Reading an antibody interface with the VASP WH1 domain

The starting design is an antibody Fv modelled against the WH1 domain of dog vasodilator-stimulated phosphoprotein (VASP).

Starting design: VH: QITLKESGPTLVKPTQTLTLTCTFSGFSFTELVLGISWIRQPPGKALEWLASIDAKDDKDYNPSLKSRLTVTKDTSKNQVVLTMTNMDPVDTATYYCARQNKYLPHYWGQGTLVTVSS VL: DIQMTQSPSSLSTSVGDRVTITCRASQDIYDLVAWYQQKPGKAPKLLIYDTLLLKSGVASRFSGSGSGTDFTFTISSLQPEDVATYFCQQMLEDPLTFGQGTKLEIK

Target: SETVICSSWATVMLYDDSNKRWLPAGTGPQSFSRVQIYHNPTANSFRVVGWKMQPDQQVVINCAIVRGIKYNQATPTFHQWRDARQVWGLNFGSKEDATQFAAAMASALEAL

This is the structural model for those sequences.
């Protein structure tokens, strides 16, 4: 089964290439999500899962971490990367949250 | 280094108003997930969260005490102030201020014991 | 308000023993629990958040588990410096609420 290796607060964003702007992921009012990295030790796989805590616990990101992801720390509190279909952004609630998430992402990428 | 320090009177008479000041350093109070909260602990009892204030001046109060509490901030002085009216001997406690990341107070001041007695 | 109920209220055990403390939430709080250590006359010290994540600098003998309403805090091998009161806190919503604490002593 999976275990959580990192938990940070961030607004999850998706890049809208048609309008050249970042949009909040999910529906409803923009709010901070709890964004976690999960590790499946049997498969040696990692994924980013994020969800709004209140009121409805909506999942707003469930993104596999694959070898070769370029994790770009665009600012101290905004990080981004792409998968096969989308460009994801995390607008972290604090520098501490951003730093710990980046460290966990780096650790996950090194383990793959 | 992140520090928080509580200051104010250590002895208050019943019915008086308590004013406590939290002076903090080592971080910028500009990030929206961060708040400064007040939490008290009567001798030998559980911690009780009182109030919080964030960088946007959004305030939250413990509903059981809301009519007696006011929290304000002065960002130019790195201070947050708690006011609690109509003090009673049951309010005797150590009062802490803490830096809170959403629902998690992760850096605490040393606390100040406030005794309410005639 | 979410109530957090701890057991036991006190515990006396020997150096090297495994210590287990439980906390029950009055409603589903998912994995949103924190655990604190508090020594007499000192402020609480955060040990664990989100059920199982250790705060930086916290010794690996401390661990946490659980989900939903039932949570466990464990010290794998008790050390003399671990004598303290331990308590849980729910991280889901305001007002933040804390367990009443477990006083841990060495016999």
């Amino acid at each position: 089964s999976e275990t959580v290796i990192c938990s940070s607060w961030a607004t999850v964003m998706l890049y809208d290439d048609s309008n050249k702007r970042w949009l909040p992921a999910g529906t409803g009012p923009q709010s901070f999500s709890r964004v976690q990295i999960y590790h499946n030790p049997t498969a040696n796989s990692f994924r980013v899962v994020g969800w709004k805590m209140q009121p409805d616990q909506q999942v707003v990101i469930n993104c596999a971490i694959v070898r070769g992801i370029k994790y770009n720390q665009a600012t101290p509190t905004f990080h981004q990367w792409r998968d096969a279909r989308q460009v994801w952004g995390l607008n972290f609630g604090s520098k501490e949250d951003a730093t710990q998430f980046a460290a966990a992402m780096a650790s996950a990428l090194e383990a793959l | 280094q992140i520090t928080l320090k509580e200051s104010g009177p250590t002895l208050v008479k019943p019915t008086q108003t308590l004013t406590l000041t939290c002076t903090f350093s080592g971080f910028s109070f500009t990030e929206l997930v961060l708040g400064i909260s007040w939490i008290r602990q009567p001798p030998g009892k559980a911690l009780e969260w009182l109030a919080s204030i964030d960088a946007k001046d959004d305030k939250d109060y413990n509903p059981s005490l809301k009519s007696r509490l006011t929290v304000t901030k002065d960002t130019s002085k790195n201070q947050v102030v708690l006011t609690m009216t109509n003090m009673d001997p049951v309010d005797t406690a150590t009062y802490y201020c803490a830096r809170q990341n959403k629902y998690l107070p992760h850096y605490w001041g040393q606390g100040t014991l406030v005794t309410v007695s005639s | 308000d979410i109530q957090m109920t701890q057991s036991p209220s006190s515990l006396s055990t020997s150096v090297g023993d495994r210590v287990t403390i439980t906390c029950r939430a009055s409603q589903d709080i998912y994995d949103l629990v924190a655990w604190y250590q508090q020594k007499p006359g000192k402020a609480p010290k955060l040990l664990i958040y989100d059920t199982l994540l250790l705060k930086s600098g916290v010794a690996s003998r401390f661990s946490g588990s659980g989900s939903g309403t039932d949570f466990t805090f464990t010290i794998s091998s008790l050390q003399p410096e671990d004598v303290a009161t331990y308590f849980c806190q729910q991280m889901l919503e305001d007002p933040l609420t804390f367990g009443q604490g477990t006083k841990l002593e060495i016999k």

Numbering is sequential along each chain; binder residues are marked VH or VL, and unmarked residues are the target's. The VH loops sit over Trp9, Phe32 and the stretch from Gly93 to Asp97, where VH Arg99 forms a salt bridge with Glu96. The VL loops cover the strand from Val4 to Ser7, along with Arg34, Met53 and Gln57. All structures and outcomes here are computed predictions, with no experimental confirmation. The starting design is our first lead.

1. Q: VL Tyr30 rests against Gln57. Does VL Tyr30→Ser improve, impair or maintain predicted binding?

A: It likely impairs it greatly, and the current lead stays. The variant cannot be placed reliably on the target, so its contacts are unknown. Serine may be too short to reach this surface.

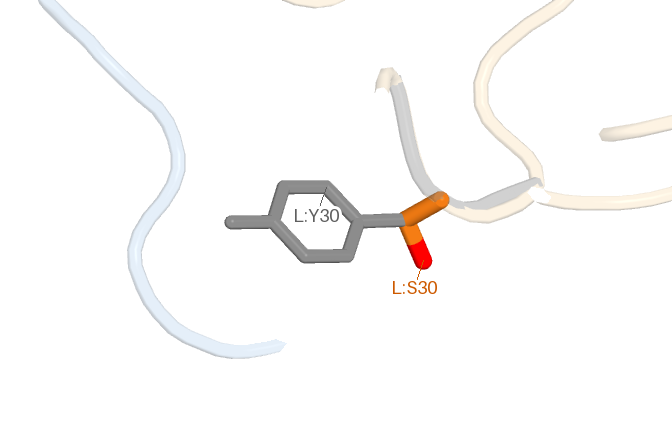
VL Tyr30→Ser is overlaid with the old side chain gray and the new one orange; target residues, blue in other close-ups, are too distant to be drawn. These views use one predicted model apiece and draw its polar contacts as dashes; some don't hold up in repeat predictions, and the text doesn't count them.

2. Q: VL Asp50 hydrogen-bonds to Ser7 and forms a salt bridge with Arg34. Which way does predicted binding move with VL Asp50→Lys?

A: Sharply downward, so the mutation is dropped. No dependable pose emerges, but replacing a negative partner of Arg34 with a positive one plausibly turns attraction into repulsion.

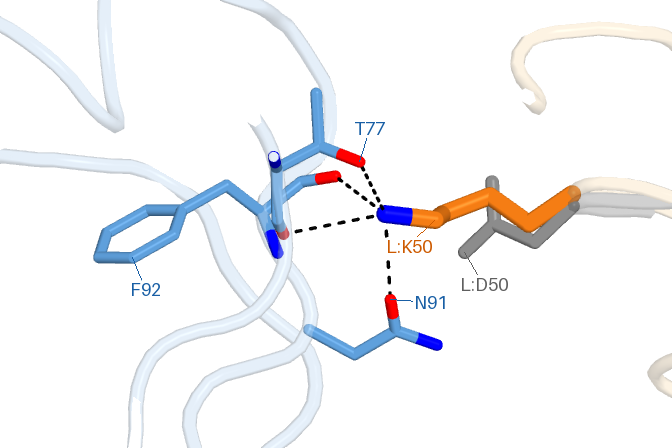
VL Asp50→Lys is overlaid in the new pose, with Thr77, Asn91 and Phe92.

3. Q: VL Leu92 only grazes Met53 and Gln54. Is VL Leu92→Asn predicted to bind better than, worse than or the same as the current lead?

A: About the same, and it is not kept. Asparagine brushes those residues and Gln57, suggesting a peripheral position. Elsewhere VH Tyr103 meets Trp9 and VL Tyr49 bonds to Gln100, without evident benefit.

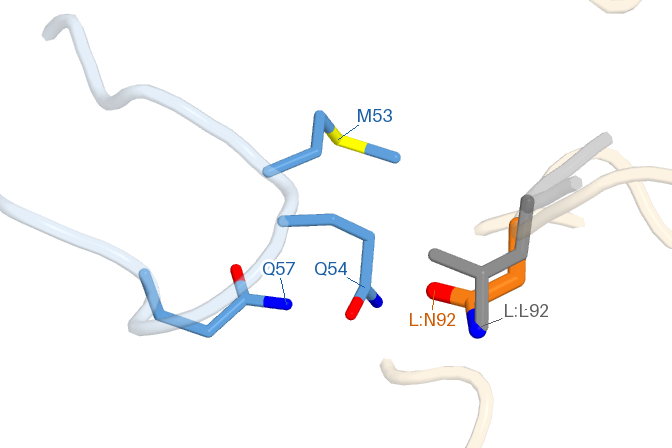
VL Leu92→Asn is shown with Met53, Gln54 and Gln57.

4. Q: VH Asn101 hydrogen-bonds to Asp97, and VL Asp31 pairs with Arg34. Does combining VH Asn101→Met with VL Asp31→Gln compromise predicted binding?

A: Yes, severely, and both are dropped. The pose is uncertain. Methionine cannot donate asparagine's hydrogen bond and glutamine lacks aspartate's charge, but this round cannot apportion the blame.

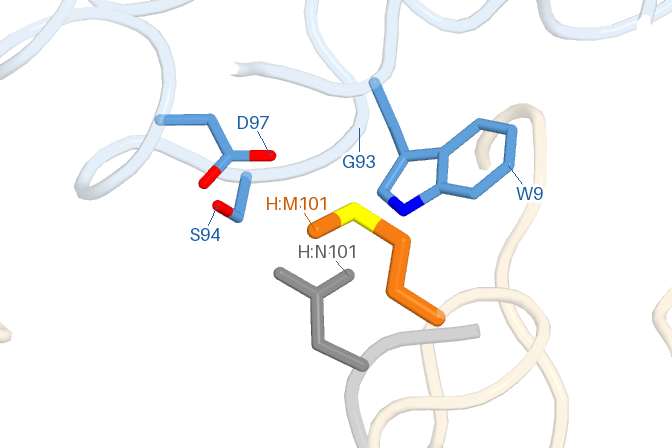
VH Asn101→Met is shown with Trp9, Gly93, Ser94 and Asp97.

5. Q: VH Lys102 lies against Trp9. Would you expect VH Lys102→Gly to improve, impair or maintain binding?

A: It is predicted to impair it badly, so lysine stays. No reliable pose is found. Glycine offers no side chain to cover the indole ring, and it may also loosen CDR-H3.

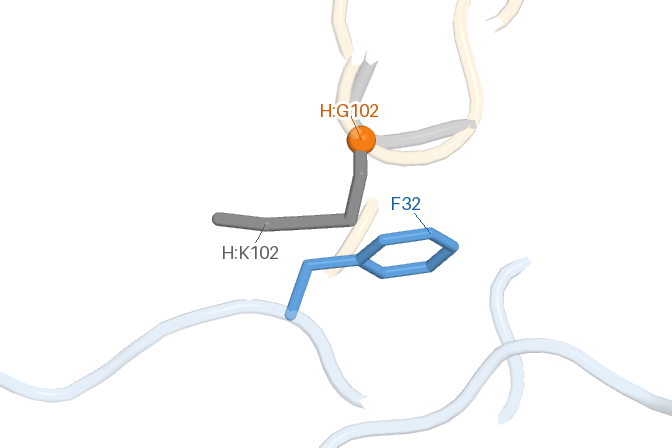
VH Lys102→Gly is overlaid in the new pose, with Phe32.

6. Q: VH Tyr103 has no consistent target contact, while VL Leu32 packs against Arg34 and Met53. In which direction does VH Tyr103→Glu plus VL Leu32→Gln take predicted binding?

A: Far downward, and neither is kept. The variant has no trustworthy placement. Making both side chains more polar may cost nonpolar packing, though either mutation could be responsible.

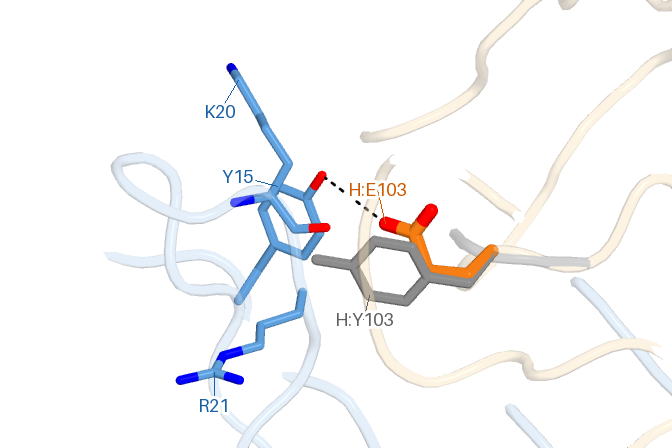
VH Tyr103→Glu is overlaid in the new pose, with Tyr15, Lys20 and Arg21.

7. Q: Return to VL Tyr30, resting on Gln57. Is VL Tyr30→Arg better, worse or the same for predicted binding?

A: Better, and it becomes the current lead. Arginine packs against both Trp51 and Gln57 and hydrogen-bonds to the latter. A long cationic side chain suits an aromatic ring, which may outweigh losing the VL Asp31 salt bridge to Arg34 and the VL Leu32 contact with Met53.

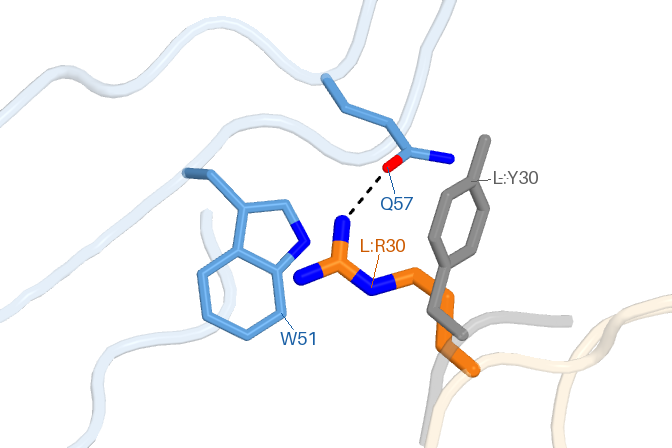
VL Tyr30→Arg is shown with Trp51 and Gln57.

8. Q: VH Val33 touches Phe32 and Gly93, and VH Lys102 touches Trp9. Does VH Val33→Thr together with VH Lys102→Met compromise predicted binding?

A: No, it is a large improvement, and both are carried forward. Threonine keeps valine's packing and adds hydrogen bonding to the Gly93 backbone, including through its own main chain. Methionine spans Trp9 and Phe32. Meanwhile VH Leu34 reaches Ser94, and VL Leu32 regains Met53. A small hydroxyl beside exposed backbone and an uncharged chain between aromatics both make sense, but their contributions are not separated here.

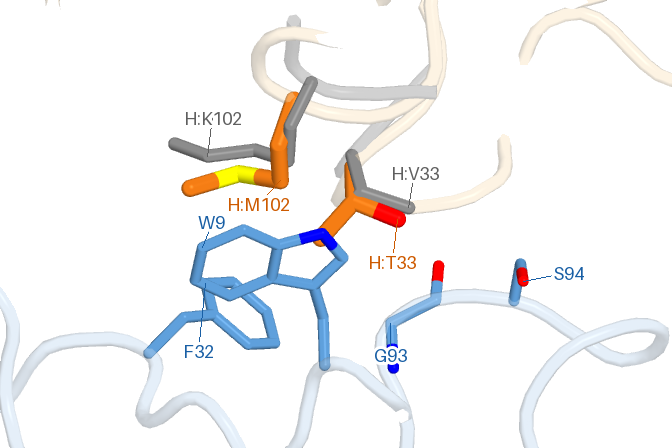
VH Val33→Thr and VH Lys102→Met are shown with Trp9, Phe32, Gly93 and Ser94.

9. Q: VH Glu31 touches Ser94 and bonds to the Lys95 backbone; VH Thr33 touches Phe32 and bonds to Gly93. Does VH Glu31→Tyr with VH Thr33→Leu improve, impair or maintain predicted binding?

A: It likely impairs it greatly, and the current lead stands. No pose is convincing. Both replacements are bulkier and may disrupt bonding to the target's backbone, though neither is tested alone.

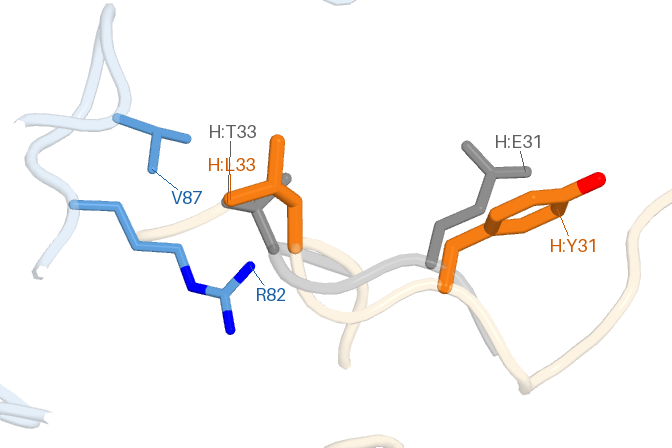
VH Thr33→Leu and VH Glu31→Tyr are overlaid in the new pose, with Arg82 and Val87.

10. Q: VH Lys56, in CDR-H2, makes no lasting target contact. Which way does predicted binding go with VH Lys56→Arg?

A: There is no clear change, so lysine stays. Arginine finds no steady partner either, which probably explains the indifference.

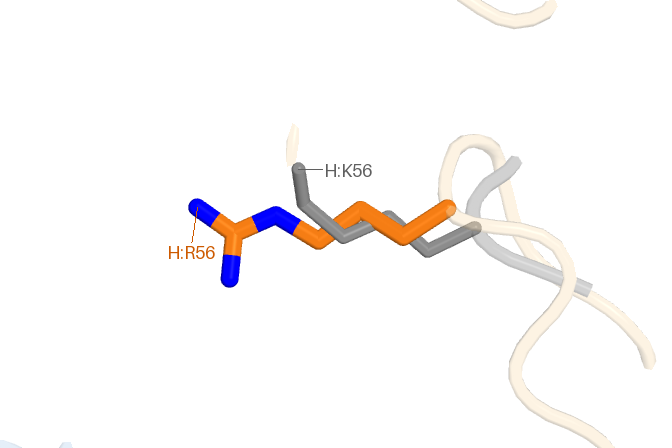
VH Lys56→Arg is shown with no target residue near enough to draw.

11. Q: VH Asn101 hydrogen-bonds to Asp97. Is VH Asn101→Glu expected to bind better than, worse than or the same as the current lead?

A: Worse, and it is discarded. Glutamate touches Trp9 and bonds to Ser94, but brings negative charge close to Glu96 and Asp97. Repulsion may explain the accompanying losses: the VH Arg99 salt bridge, the VH Thr33 main-chain bond to Gly93, and VH Leu34 packing against Ser94.

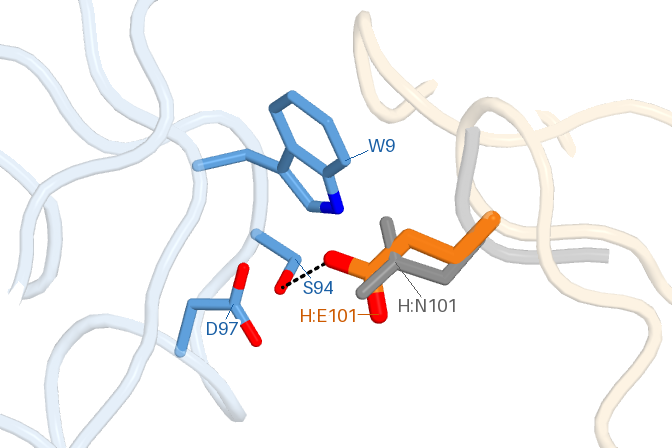
VH Asn101→Glu is shown with Trp9, Ser94 and Asp97.

12. Q: VH Thr33 sits against Phe32 and Gly93, bonding to the latter's backbone. Does VH Thr33→Gln compromise predicted binding?

A: Yes, so threonine remains. Glutamine preserves those contacts and adds Trp9 packing and a bond to Asp97, and other VH residues gain contacts too. However, VH Leu32 loses Phe32 and its bond to Gly93, and VH Tyr103 loses Trp9. The longer side chain seems to gain at its neighbours' expense.

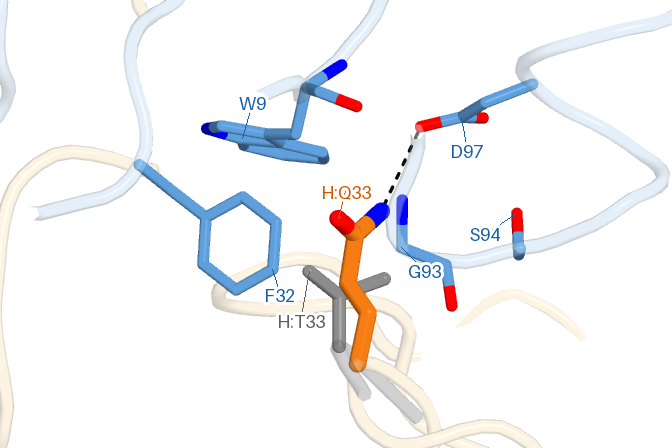
VH Thr33→Gln is shown with Trp9, Phe32, Gly93, Ser94 and Asp97.

13. Q: VL Arg30 contacts Trp51 and bonds to Gln57. Does the reversal VL Arg30→Tyr improve, impair or maintain predicted binding?

A: It likely impairs it, and arginine stays. Tyrosine touches only Gln57. VL Asp31 trades a bond to Gln36 for its old salt bridge with Arg34, while VH Tyr103 leaves Trp9 and Met53. As in round 7, reaching Trp51 appears more valuable than that bridge.

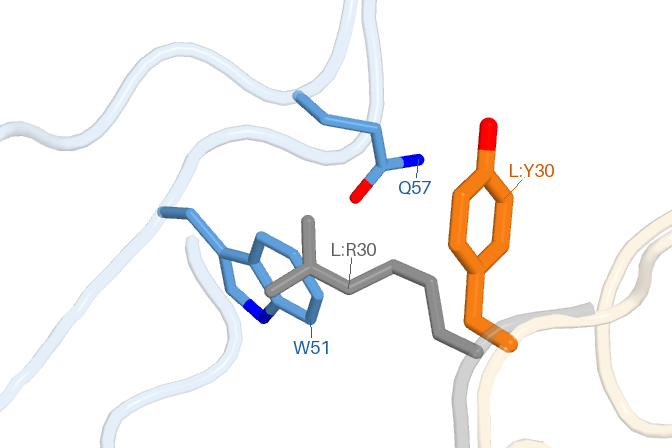
VL Arg30→Tyr is shown with Trp51 and Gln57.

14. Q: VH Leu32 touches Phe32 and shares a backbone hydrogen bond with Gly93; VL Leu52 skims Thr3 and Val4. Where does predicted binding move with VH Leu32→Pro plus VL Leu52→Pro?

A: It stays about level, and the pair is not adopted. VH Pro32 packs against Phe32 and Gly93 without the hydrogen bond, and VL Pro52 settles on Val4. Both sites may tolerate proline, or opposing effects may cancel.

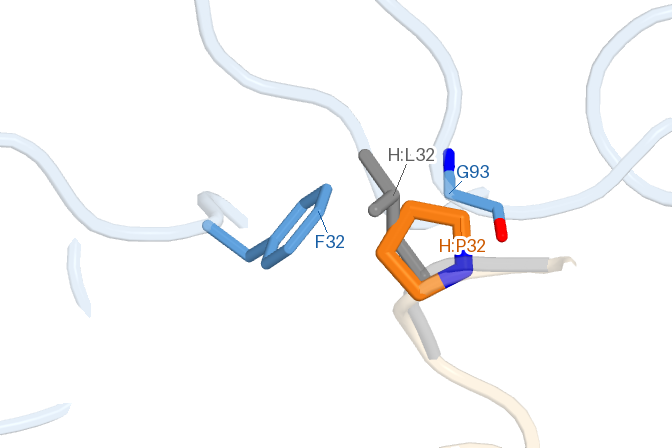
VH Leu32→Pro is shown with Phe32 and Gly93.

15. Q: VH Glu31 lies on Ser94 and bonds to the Lys95 backbone. Is VH Glu31→Ile better, worse or the same for predicted binding?

A: Far worse, so glutamate stays. Isoleucine still touches Ser94, but its side chain cannot hydrogen-bond. VH Leu32 and VH Thr33 lose their main-chain bonds to Gly93, and VH Leu34 leaves Ser94; a new bond from VL Glu93 to Gln54 does not compensate. VH Glu31 probably anchors CDR-H1.

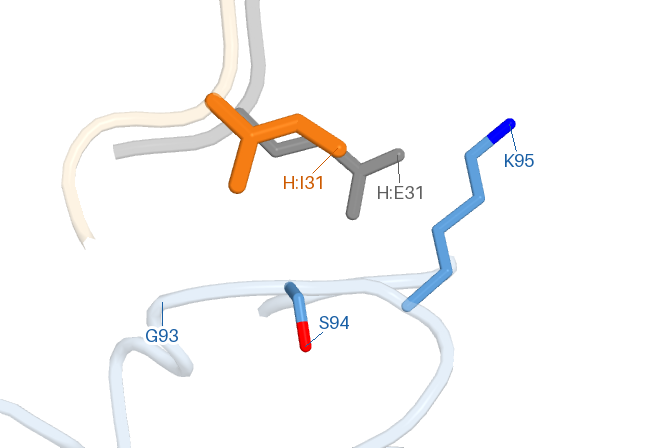
VH Glu31→Ile is shown with Gly93, Ser94 and Lys95.

16. Q: The framework residue VL Tyr49 hydrogen-bonds to Gln100. Does VL Tyr49→Asn compromise predicted binding?

A: No, it roughly matches the current lead, which is retained. Asparagine loses that bond and only brushes Arg34, while packing reshuffles around Trp9, Arg34 and Met53. The Gln100 bond appears dispensable.

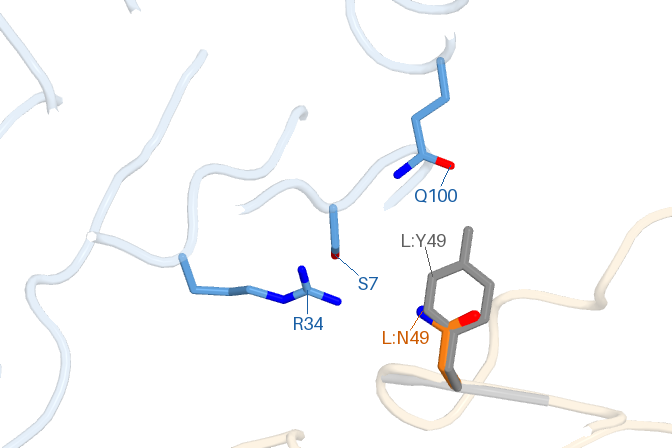
VL Tyr49→Asn is shown with Ser7, Arg34 and Gln100.

17. Q: VH Leu34 rests on Ser94. Does VH Leu34→Ile improve, impair or maintain predicted binding?

A: It likely improves it slightly, and the variant becomes the current lead. Isoleucine rests on Ser94 too, so the contacts do not explain the gain.

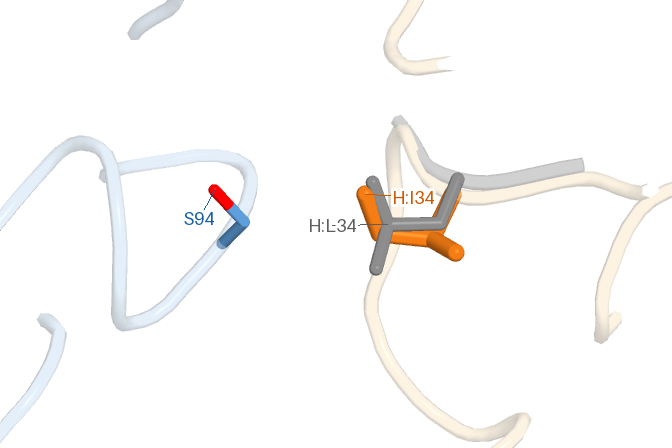
VH Leu34→Ile is shown with Ser94.

18. Q: In the current lead, VL Arg30 packs against Trp51. Which way does VL Arg30→Gln shift predicted binding?

A: Steeply downward, and arginine is kept. Glutamine bonds to Arg34 and Gln57 but misses Trp51. The VL Asp31 salt bridge returns, while VH Tyr103 loses Met53 and VL Asp50 loses its bond to Gln36. New polar contacts apparently cannot replace arginine against the ring.

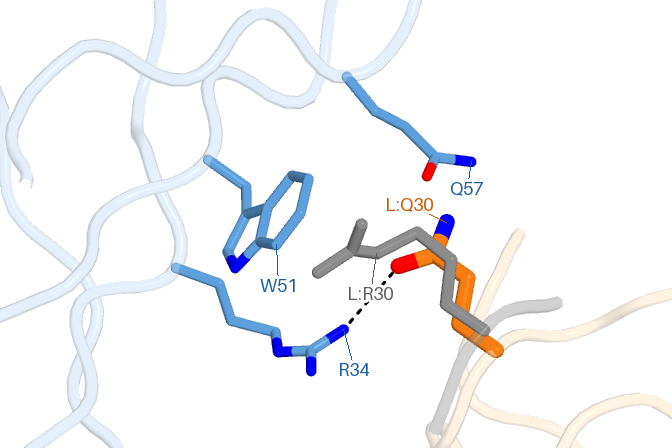
VL Arg30→Gln is shown with Arg34, Trp51 and Gln57.

The best design overall comes from round 17 and carries VH Val33→Thr, VH Leu34→Ile, VH Lys102→Met and VL Tyr30→Arg. It is predicted to bind far better than the start, with a confidently modelled interface.

Final design: VH: QITLKESGPTLVKPTQTLTLTCTFSGFSFTELTIGISWIRQPPGKALEWLASIDAKDDKDYNPSLKSRLTVTKDTSKNQVVLTMTNMDPVDTATYYCARQNMYLPHYWGQGTLVTVSS VL: DIQMTQSPSSLSTSVGDRVTITCRASQDIRDLVAWYQQKPGKAPKLLIYDTLLLKSGVASRFSGSGSGTDFTFTISSLQPEDVATYFCQQMLEDPLTFGQGTKLEIK

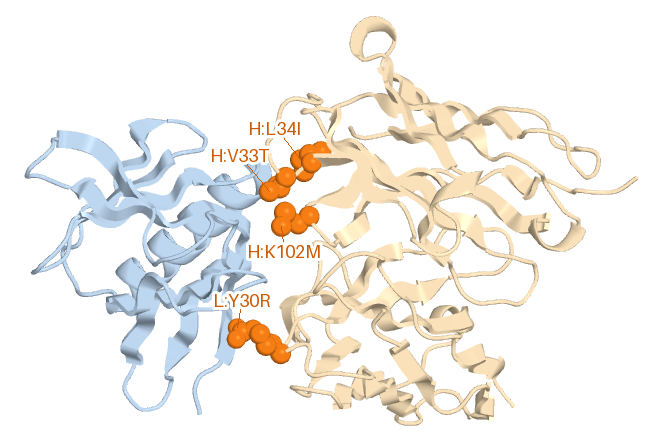
The final complex is shown with the target pale blue, the binder pale orange and the side chains that differ from the start as orange spheres.

So what does this target want? Along Gly93 to Lys95, the predictions favor hydrogen bonds to the backbone, made by VH Glu31 and a compact VH Thr33, with a slight preference for isoleucine at VH 34. Over Trp9 and Phe32 they favor a long nonpolar side chain such as VH Met102, although its gain is seen only together with VH Thr33. Beside acidic Glu96 and Asp97, they favor positive or neutral hydrogen-bond donors, here VH Arg99 and VH Asn101.

On the VL side, the predictions favor VL Arg30 reaching Trp51 and an acidic VL Asp50 facing Arg34. VL Leu53 covers Val4 to Ser7, though, like VH Arg99, it is never varied. VH 56, VL 49 and VL 92 tolerate the replacements tried.

The predictions argue against negative charge at VH 101, positive charge at VL 50, a hydrophobic residue at VH 31, extra length at VH 33, and shortening VH 102 or VL 30. A mutation's new contacts should always be weighed against what its neighbours lose.